Researcher: This site on a CoA-binding protein from the Bacteroidota/Chlorobiota group mixes exposed hydrophobic side chains with charges of both signs. How can a nanobody cover the greasy parts while accommodating the charges?

The target sequence: MRTPKEILEQSRVIAVVGLSDQAWRDSYRIAAYMKLQGYTIYPVNPTIESALGIPSYPDVQSIPEQVDIVNVFRNPRYLMRVVDDAIAAGASSIWFQLGVVNPEAERRAEEAGIEVISDRCIAVDYRMYGLQDRNKKGNH

The starting nanobody: DVQLVESGGGLVQPGGSLRLSCAASESISDRPEYAWYRQGPGEQRELVAVIFDRGSIQYADSVKGRFTISRDNAKNMVYLLMSNLRPEDTAVYYCNRFLDPPWGQGTQVTVSS

Predicted complex (target, then binder):
Amino acid sequence: MRTPKEILEQSRVIAVVGLSDQAWRDSYRIAAYMKLQGYTIYPVNPTIESALGIPSYPDVQSIPEQVDIVNVFRNPRYLMRVVDDAIAAGASSIWFQLGVVNPEAERRAEEAGIEVISDRCIAVDYRMYGLQDRNKKGNH
Amino acid sequence: DVQLVESGGGLVQPGGSLRLSCAASESISDRPEYAWYRQGPGEQRELVAVIFDRGSIQYADSVKGRFTISRDNAKNMVYLLMSNLRPEDTAVYYCNRFLDPPWGQGTQVTVSS
Repeated sequence: MRTPKEILEQSRVIAVVGLSDQAWRDSYRIAAYMKLQGYTIYPVNPTIESALGIPSYPDVQSIPEQVDIVNVFRNPRYLMRVVDDAIAAGASSIWFQLGVVNPEAERRAEEAGIEVISDRCIAVDYRMYGLQDRNKKGNH
Repeated sequence: DVQLVESGGGLVQPGGSLRLSCAASESISDRPEYAWYRQGPGEQRELVAVIFDRGSIQYADSVKGRFTISRDNAKNMVYLLMSNLRPEDTAVYYCNRFLDPPWGQGTQVTVSS
């Protein structure tokens, strides 16, 4: 089982489930920050056309490449479906944001071999691990 | 130009407590996230705690259970209550916005016998 830091270091592709197209929403601001750090962002929200200038997908399994992290900003009552979609996509990990807590959904993801991070902000952890400094230290 | 002024630092014995304050020159209700950072001698600045406008909070593992961040939007204040202080908590503490910080002068906390 990888640590949250290892997951962030080793990942490239993030599916952001419940990503809003409204710039003032937490999901938009956090996804924008992660995109700025160099992650490939796939918005997953069937109710919008696009976010961050990227076309939105109706579900995780419709994304045309391997998803490393499913980052979740959905009401906890919908998390079983989100987990089922992540399983169907073969996602490596699922990252439930602050306040996005459903113990039954978490157990289901874990039983399917998906690494689970719960009730944490991905961007806060990224900065607490100092990972933003990787981009500044890229020179030789 | 937004300014954030930290205060409340000082010299304290191990196991002691301090409350740090951060006064903003503009309304903090317009910004969704505020954070406390710290920088120890010869170390990089590290994020310690974040508070969002809807009350969600996240702490660094090293301070979880000992530090409490809070905000008072009516007073334009962000606070850090530090309890059970240890020598490794010695640092200059900075209040800032989480994602795009301007840096103030900070407030020195020294934990020493």

Modeller: Every structure and outcome here is a computed prediction, not a measurement. Numbering runs sequentially along each chain, without an antibody scheme. Each candidate is compared with the best so far, the working design.

Researcher: The binder's F52, in CDR2, rests against target L98 and V124. Would F52Y bind more weakly or more strongly?

Modeller: Far more weakly, the prediction says. No reliable pose emerges, so I can only infer that the added hydroxyl fits poorly in these surroundings. The starting design stays.

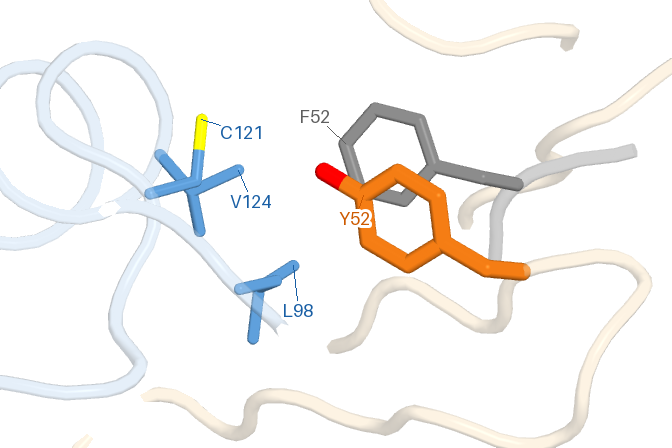
F52Y beside target L98, C121 and V124, with the old side chain gray, the new one orange and target residues blue. Only one of the repeated predictions is pictured each time, with dashes for its possible hydrogen bonds; the text goes by what most predictions agree on, which may be fewer bonds.

Researcher: Binder E33, in CDR1, forms a salt bridge with target R29 but lies near the acidic D26. Binder I57, in CDR2, grazes target L98. Describe how E33M/I57T binds.

Modeller: It is predicted to bind more tightly and becomes the working design. M33 lies against target R29 and I30, T57 still grazes L98, and binder D100 now pairs with R29. Trading charge repulsion for nonpolar contact may help, though neither edit is isolated.

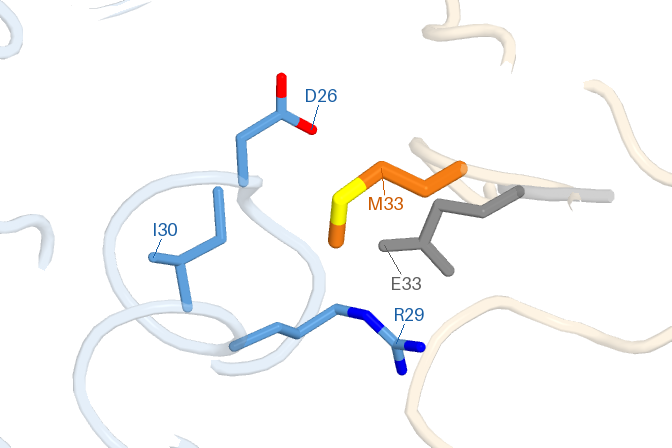
E33M with target D26, R29 and I30.

Researcher: Is T57A, at that marginal contact with target L98, likely to hurt?

Modeller: No, it is expected to help, and A57 is carried forward. Alanine also just brushes L98, so the contacts don't explain the gain.

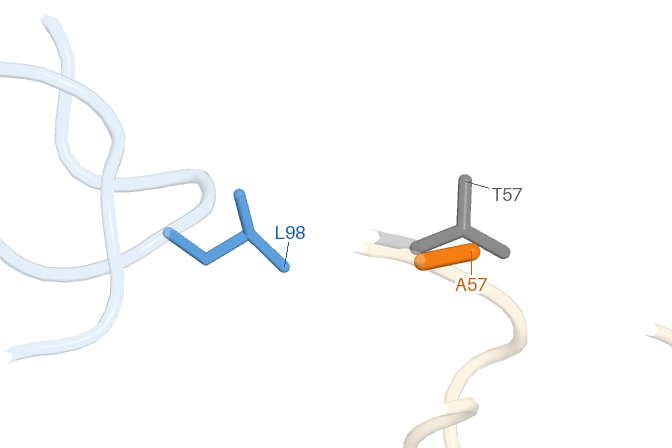
T57A beside target L98.

Researcher: Binder Q58, in CDR2, touches target R120 and V124 and hydrogen-bonds to D125 and the backbone of C121. How does Q58D compare in affinity?

Modeller: Its predicted affinity falls far short, with no dependable pose. Aspartate is shorter, cannot donate those hydrogen bonds and probably repels D125. Q58 stays.

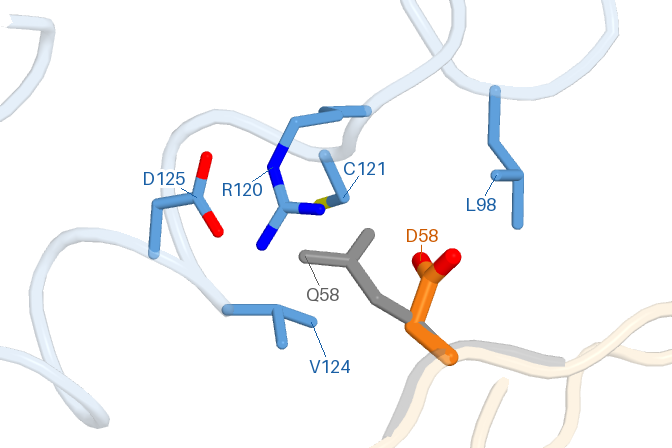
Q58D laid onto the earlier pose, among target R120, C121, V124 and D125.

Researcher: Binder R31, in CDR1, sits near target R29. Binder R54, in CDR2, is near target R25 and forms a salt bridge with D26. Is R31K/R54S weaker or stronger?

Modeller: Weaker, as modelled, so neither edit is kept. Neither new residue holds a steady contact, and like charges meet elsewhere: binder D53 near target D26, and binder R97 near target R29. The loops may settle less favorably, but the edits' effects can't be separated.

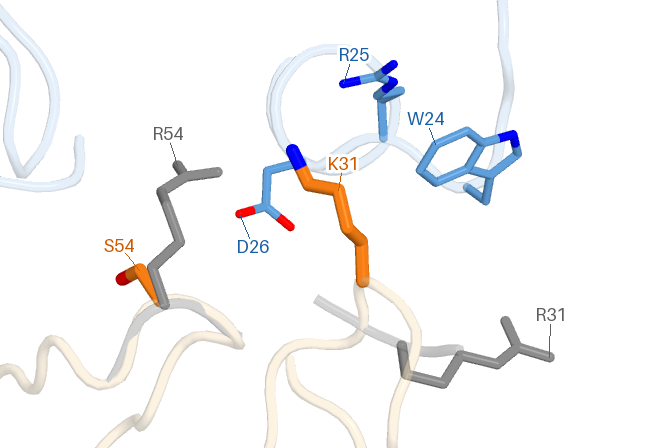
R31K/R54S near target W24, R25 and D26, with the old binder laid onto the new pose.

Researcher: Describe R54S/Q58D, which replaces both that salt-bridging arginine and the hydrogen-bonding glutamine.

Modeller: It is computed to bind far more weakly than the working design and finds no convincing pose. Q58D did the same alone, so it could account for the loss.

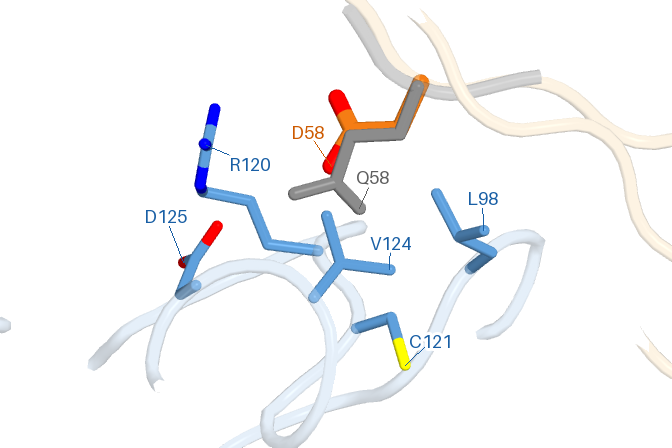
Q58D with target L98, R120, C121, V124 and D125.

Researcher: Binder P32, in CDR1, leans on target D26 and R29, while binder Y59, in CDR2, skims target M128. Is P32G/Y59I likely to hurt?

Modeller: Yes, it is predicted to hurt and is dropped. G32 only brushes D26, I59 still skims M128, and binder M33 loses contact with R29. Glycine may loosen CDR1, although Y59I could contribute.

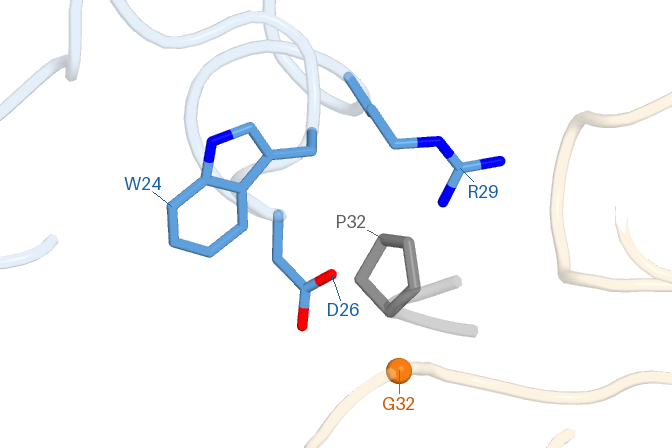
P32G near target W24, D26 and R29.

Researcher: Binder M33 touches target R29 and I30, and Q58 bonds to target C121 and D125. How does M33F/Q58I compare?

Modeller: It falls far below the working design in predicted affinity, without a trustworthy pose. Isoleucine cannot make glutamine's side-chain hydrogen bonds, and phenylalanine may crowd position 33. Either could be responsible.

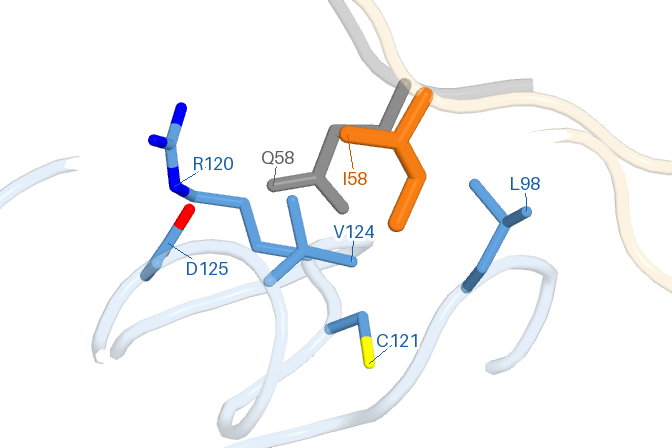
Q58I among target R120, C121, V124 and D125.

Researcher: R54Y/Q58F puts rings in place of the binder's partners for target D26 and D125. Weaker or stronger?

Modeller: Much weaker by prediction, with no reliable pose, so the working design stands. Losing the glutamine's hydrogen bonds is again plausible, though R54Y may share the blame.

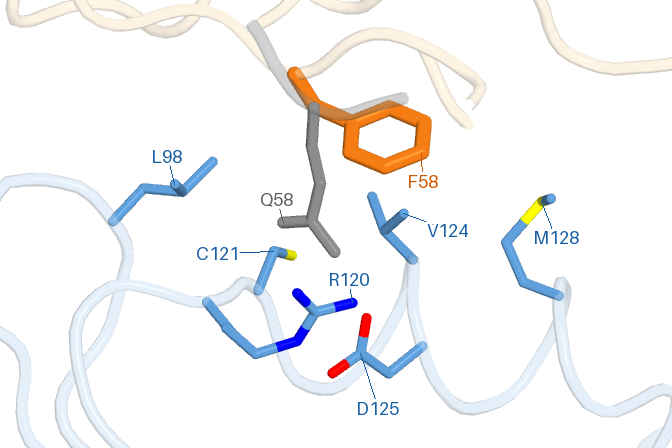
Q58F with target R120, C121, V124, D125 and M128.

Researcher: In the current working design, F52 contacts target L98 and C121. Describe how F52Y binds in this setting.

Modeller: Modelled binding is far weaker, so the edit is set aside. Y52 keeps only L98, while binder M33 loses target R29 and binder S56 loses L98. With these neighbors, the hydroxyl seems to disturb the surrounding fit.

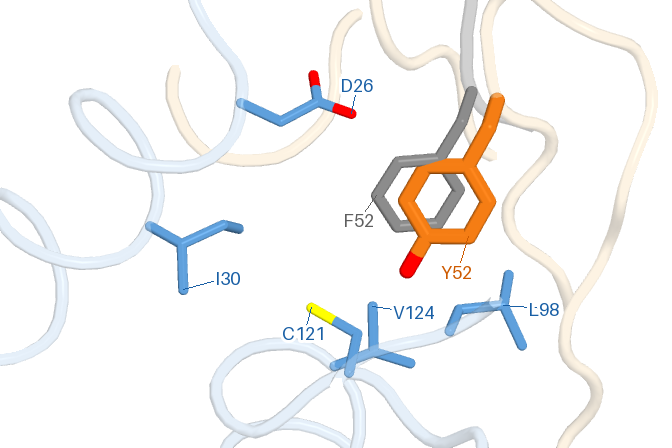
F52Y with target D26, I30, L98, C121 and V124.

Researcher: Q58T keeps a polar side chain where glutamine reaches target R120, C121, V124 and D125. Is it likely to hurt?

Modeller: Yes, the predicted loss is large, and Q58 remains. T58 touches V124 but makes neither hydrogen bond. Polarity alone appears insufficient without glutamine's reach and amide group.

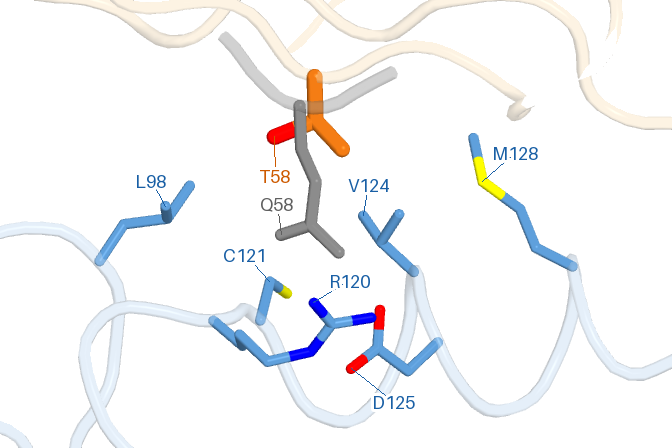
Q58T beside target R120, C121, V124 and D125.

Researcher: Binder L99, in CDR3, sits against target Y33. How does L99S compare in affinity?

Modeller: It is expected to fall far short, so leucine stays. S99 leaves Y33 and merely grazes target R127, and binder L47 loses target V124. Serine is probably too small and polar to cover the aromatic ring.

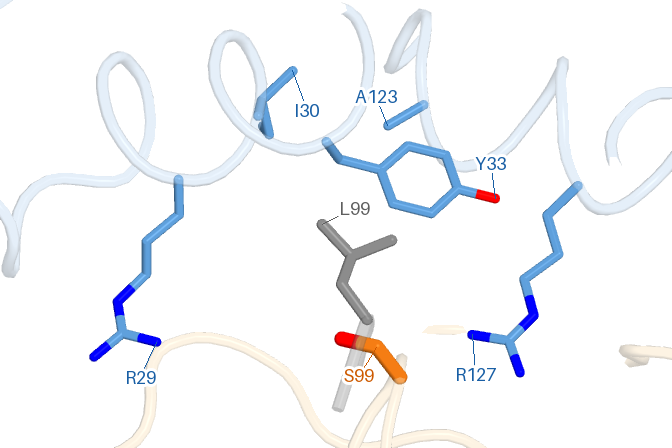
L99S with target R29, I30, Y33, A123 and R127.

Researcher: Binder P32 rests on target D26 and R29, and F52 on target L98 and C121. Would P32Q/F52Y be weaker or stronger?

Modeller: Stronger, according to the prediction, and it becomes the working design. Q32 hardly touches D26, while Y52 lies against target L98 and G99. Binder M33 leaves target R29 and I30, gaining contact with C121 and a backbone hydrogen bond to D26. Since F52Y alone fared so poorly, replacing the proline may let CDR1 rearrange and accommodate tyrosine. What P32Q does alone is unknown.

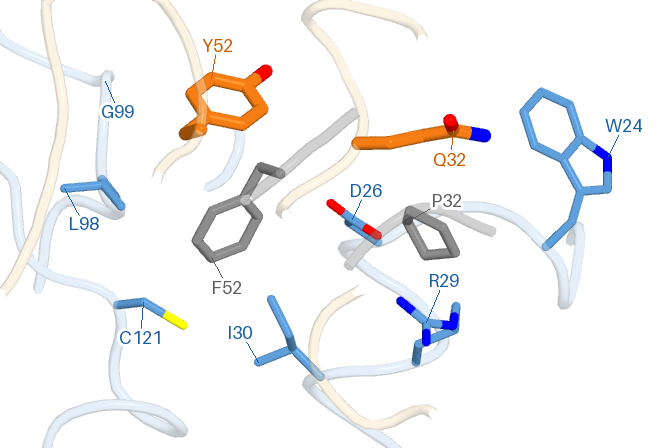
P32Q/F52Y with target D26, R29, I30, L98, G99 and C121.

Researcher: In CDR1, binder D30 has no lasting contact, and R31 now lies near target R25. Describe how D30G/R31I binds.

Modeller: It is predicted to bind more weakly and is discarded. Neither new residue engages the target steadily, and binder Q58 loses a contact it had gained with target L98. A like-charge pairing disappears too, so the direct contacts don't explain the result. Loop shape may matter.

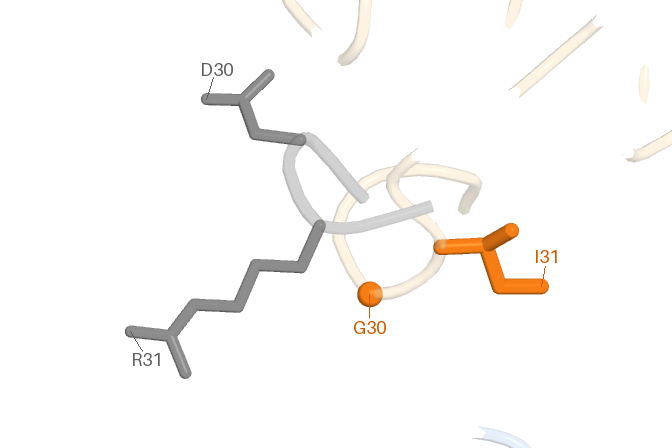
D30G/R31I, with the old binder laid onto the new pose and no target residue close enough to draw.

Researcher: Binder R54 has no steady target contact in this working design. Is R54S alone likely to hurt?

Modeller: Yes, computed binding weakens, so R54 stays. S54 brushes target G99, and binder Q58 again loses target L98. With no salt bridge to lose here, the effect is presumably indirect.

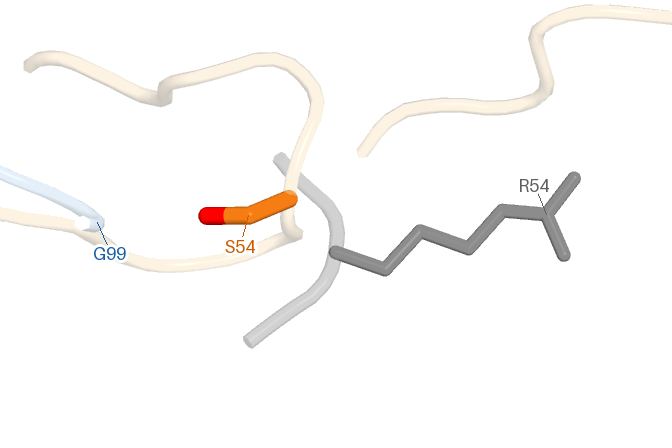
R54S near target G99, with the old binder laid onto the new pose.

Researcher: Which design comes out best overall?

Modeller: The one carrying P32Q/E33M/F52Y/I57A, predicted to bind far better than the start, with a confidently modelled interface.

Its sequence: DVQLVESGGGLVQPGGSLRLSCAASESISDRQMYAWYRQGPGEQRELVAVIYDRGSAQYADSVKGRFTISRDNAKNMVYLLMSNLRPEDTAVYYCNRFLDPPWGQGTQVTVSS

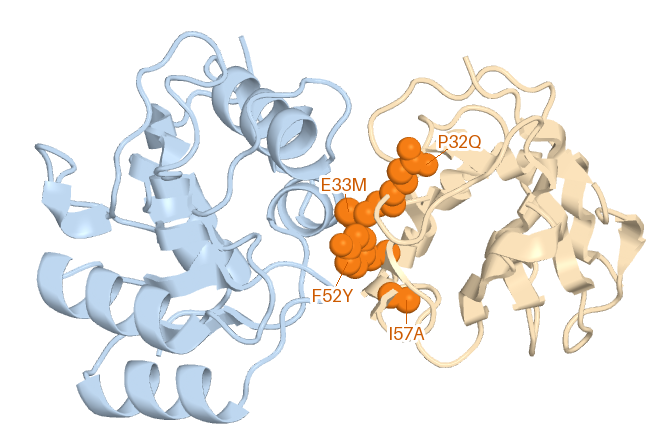
The final complex, with the target pale blue, the binder pale orange and side chains that differ from the start as orange spheres.

Researcher: What does this target want from a binder?

Modeller: The predictions favor hydrophobic coverage combined with precisely placed polar groups. Binder L47, V50 and F98 gather around target V124, Y52 and S56 cover target L98, and L99 provides a substantial nonpolar side chain against target I30 and Y33. Binder Q58 supplies a long, neutral amide for target C121 and D125, while R97 and D100 form salt bridges with target D26 and R29, respectively.

They also favor methionine at binder position 33, though it arrived with another edit, and alanine over threonine at 57. Tyrosine at 52 is favored only alongside Q32; with P32, phenylalanine does far better.

They argue against replacing Q58, since every candidate that did so fared far worse, and against shrinking L99 to serine. They also discourage R54S and the paired edits that put glycine into CDR1, a sign that residues with little direct contact can still matter.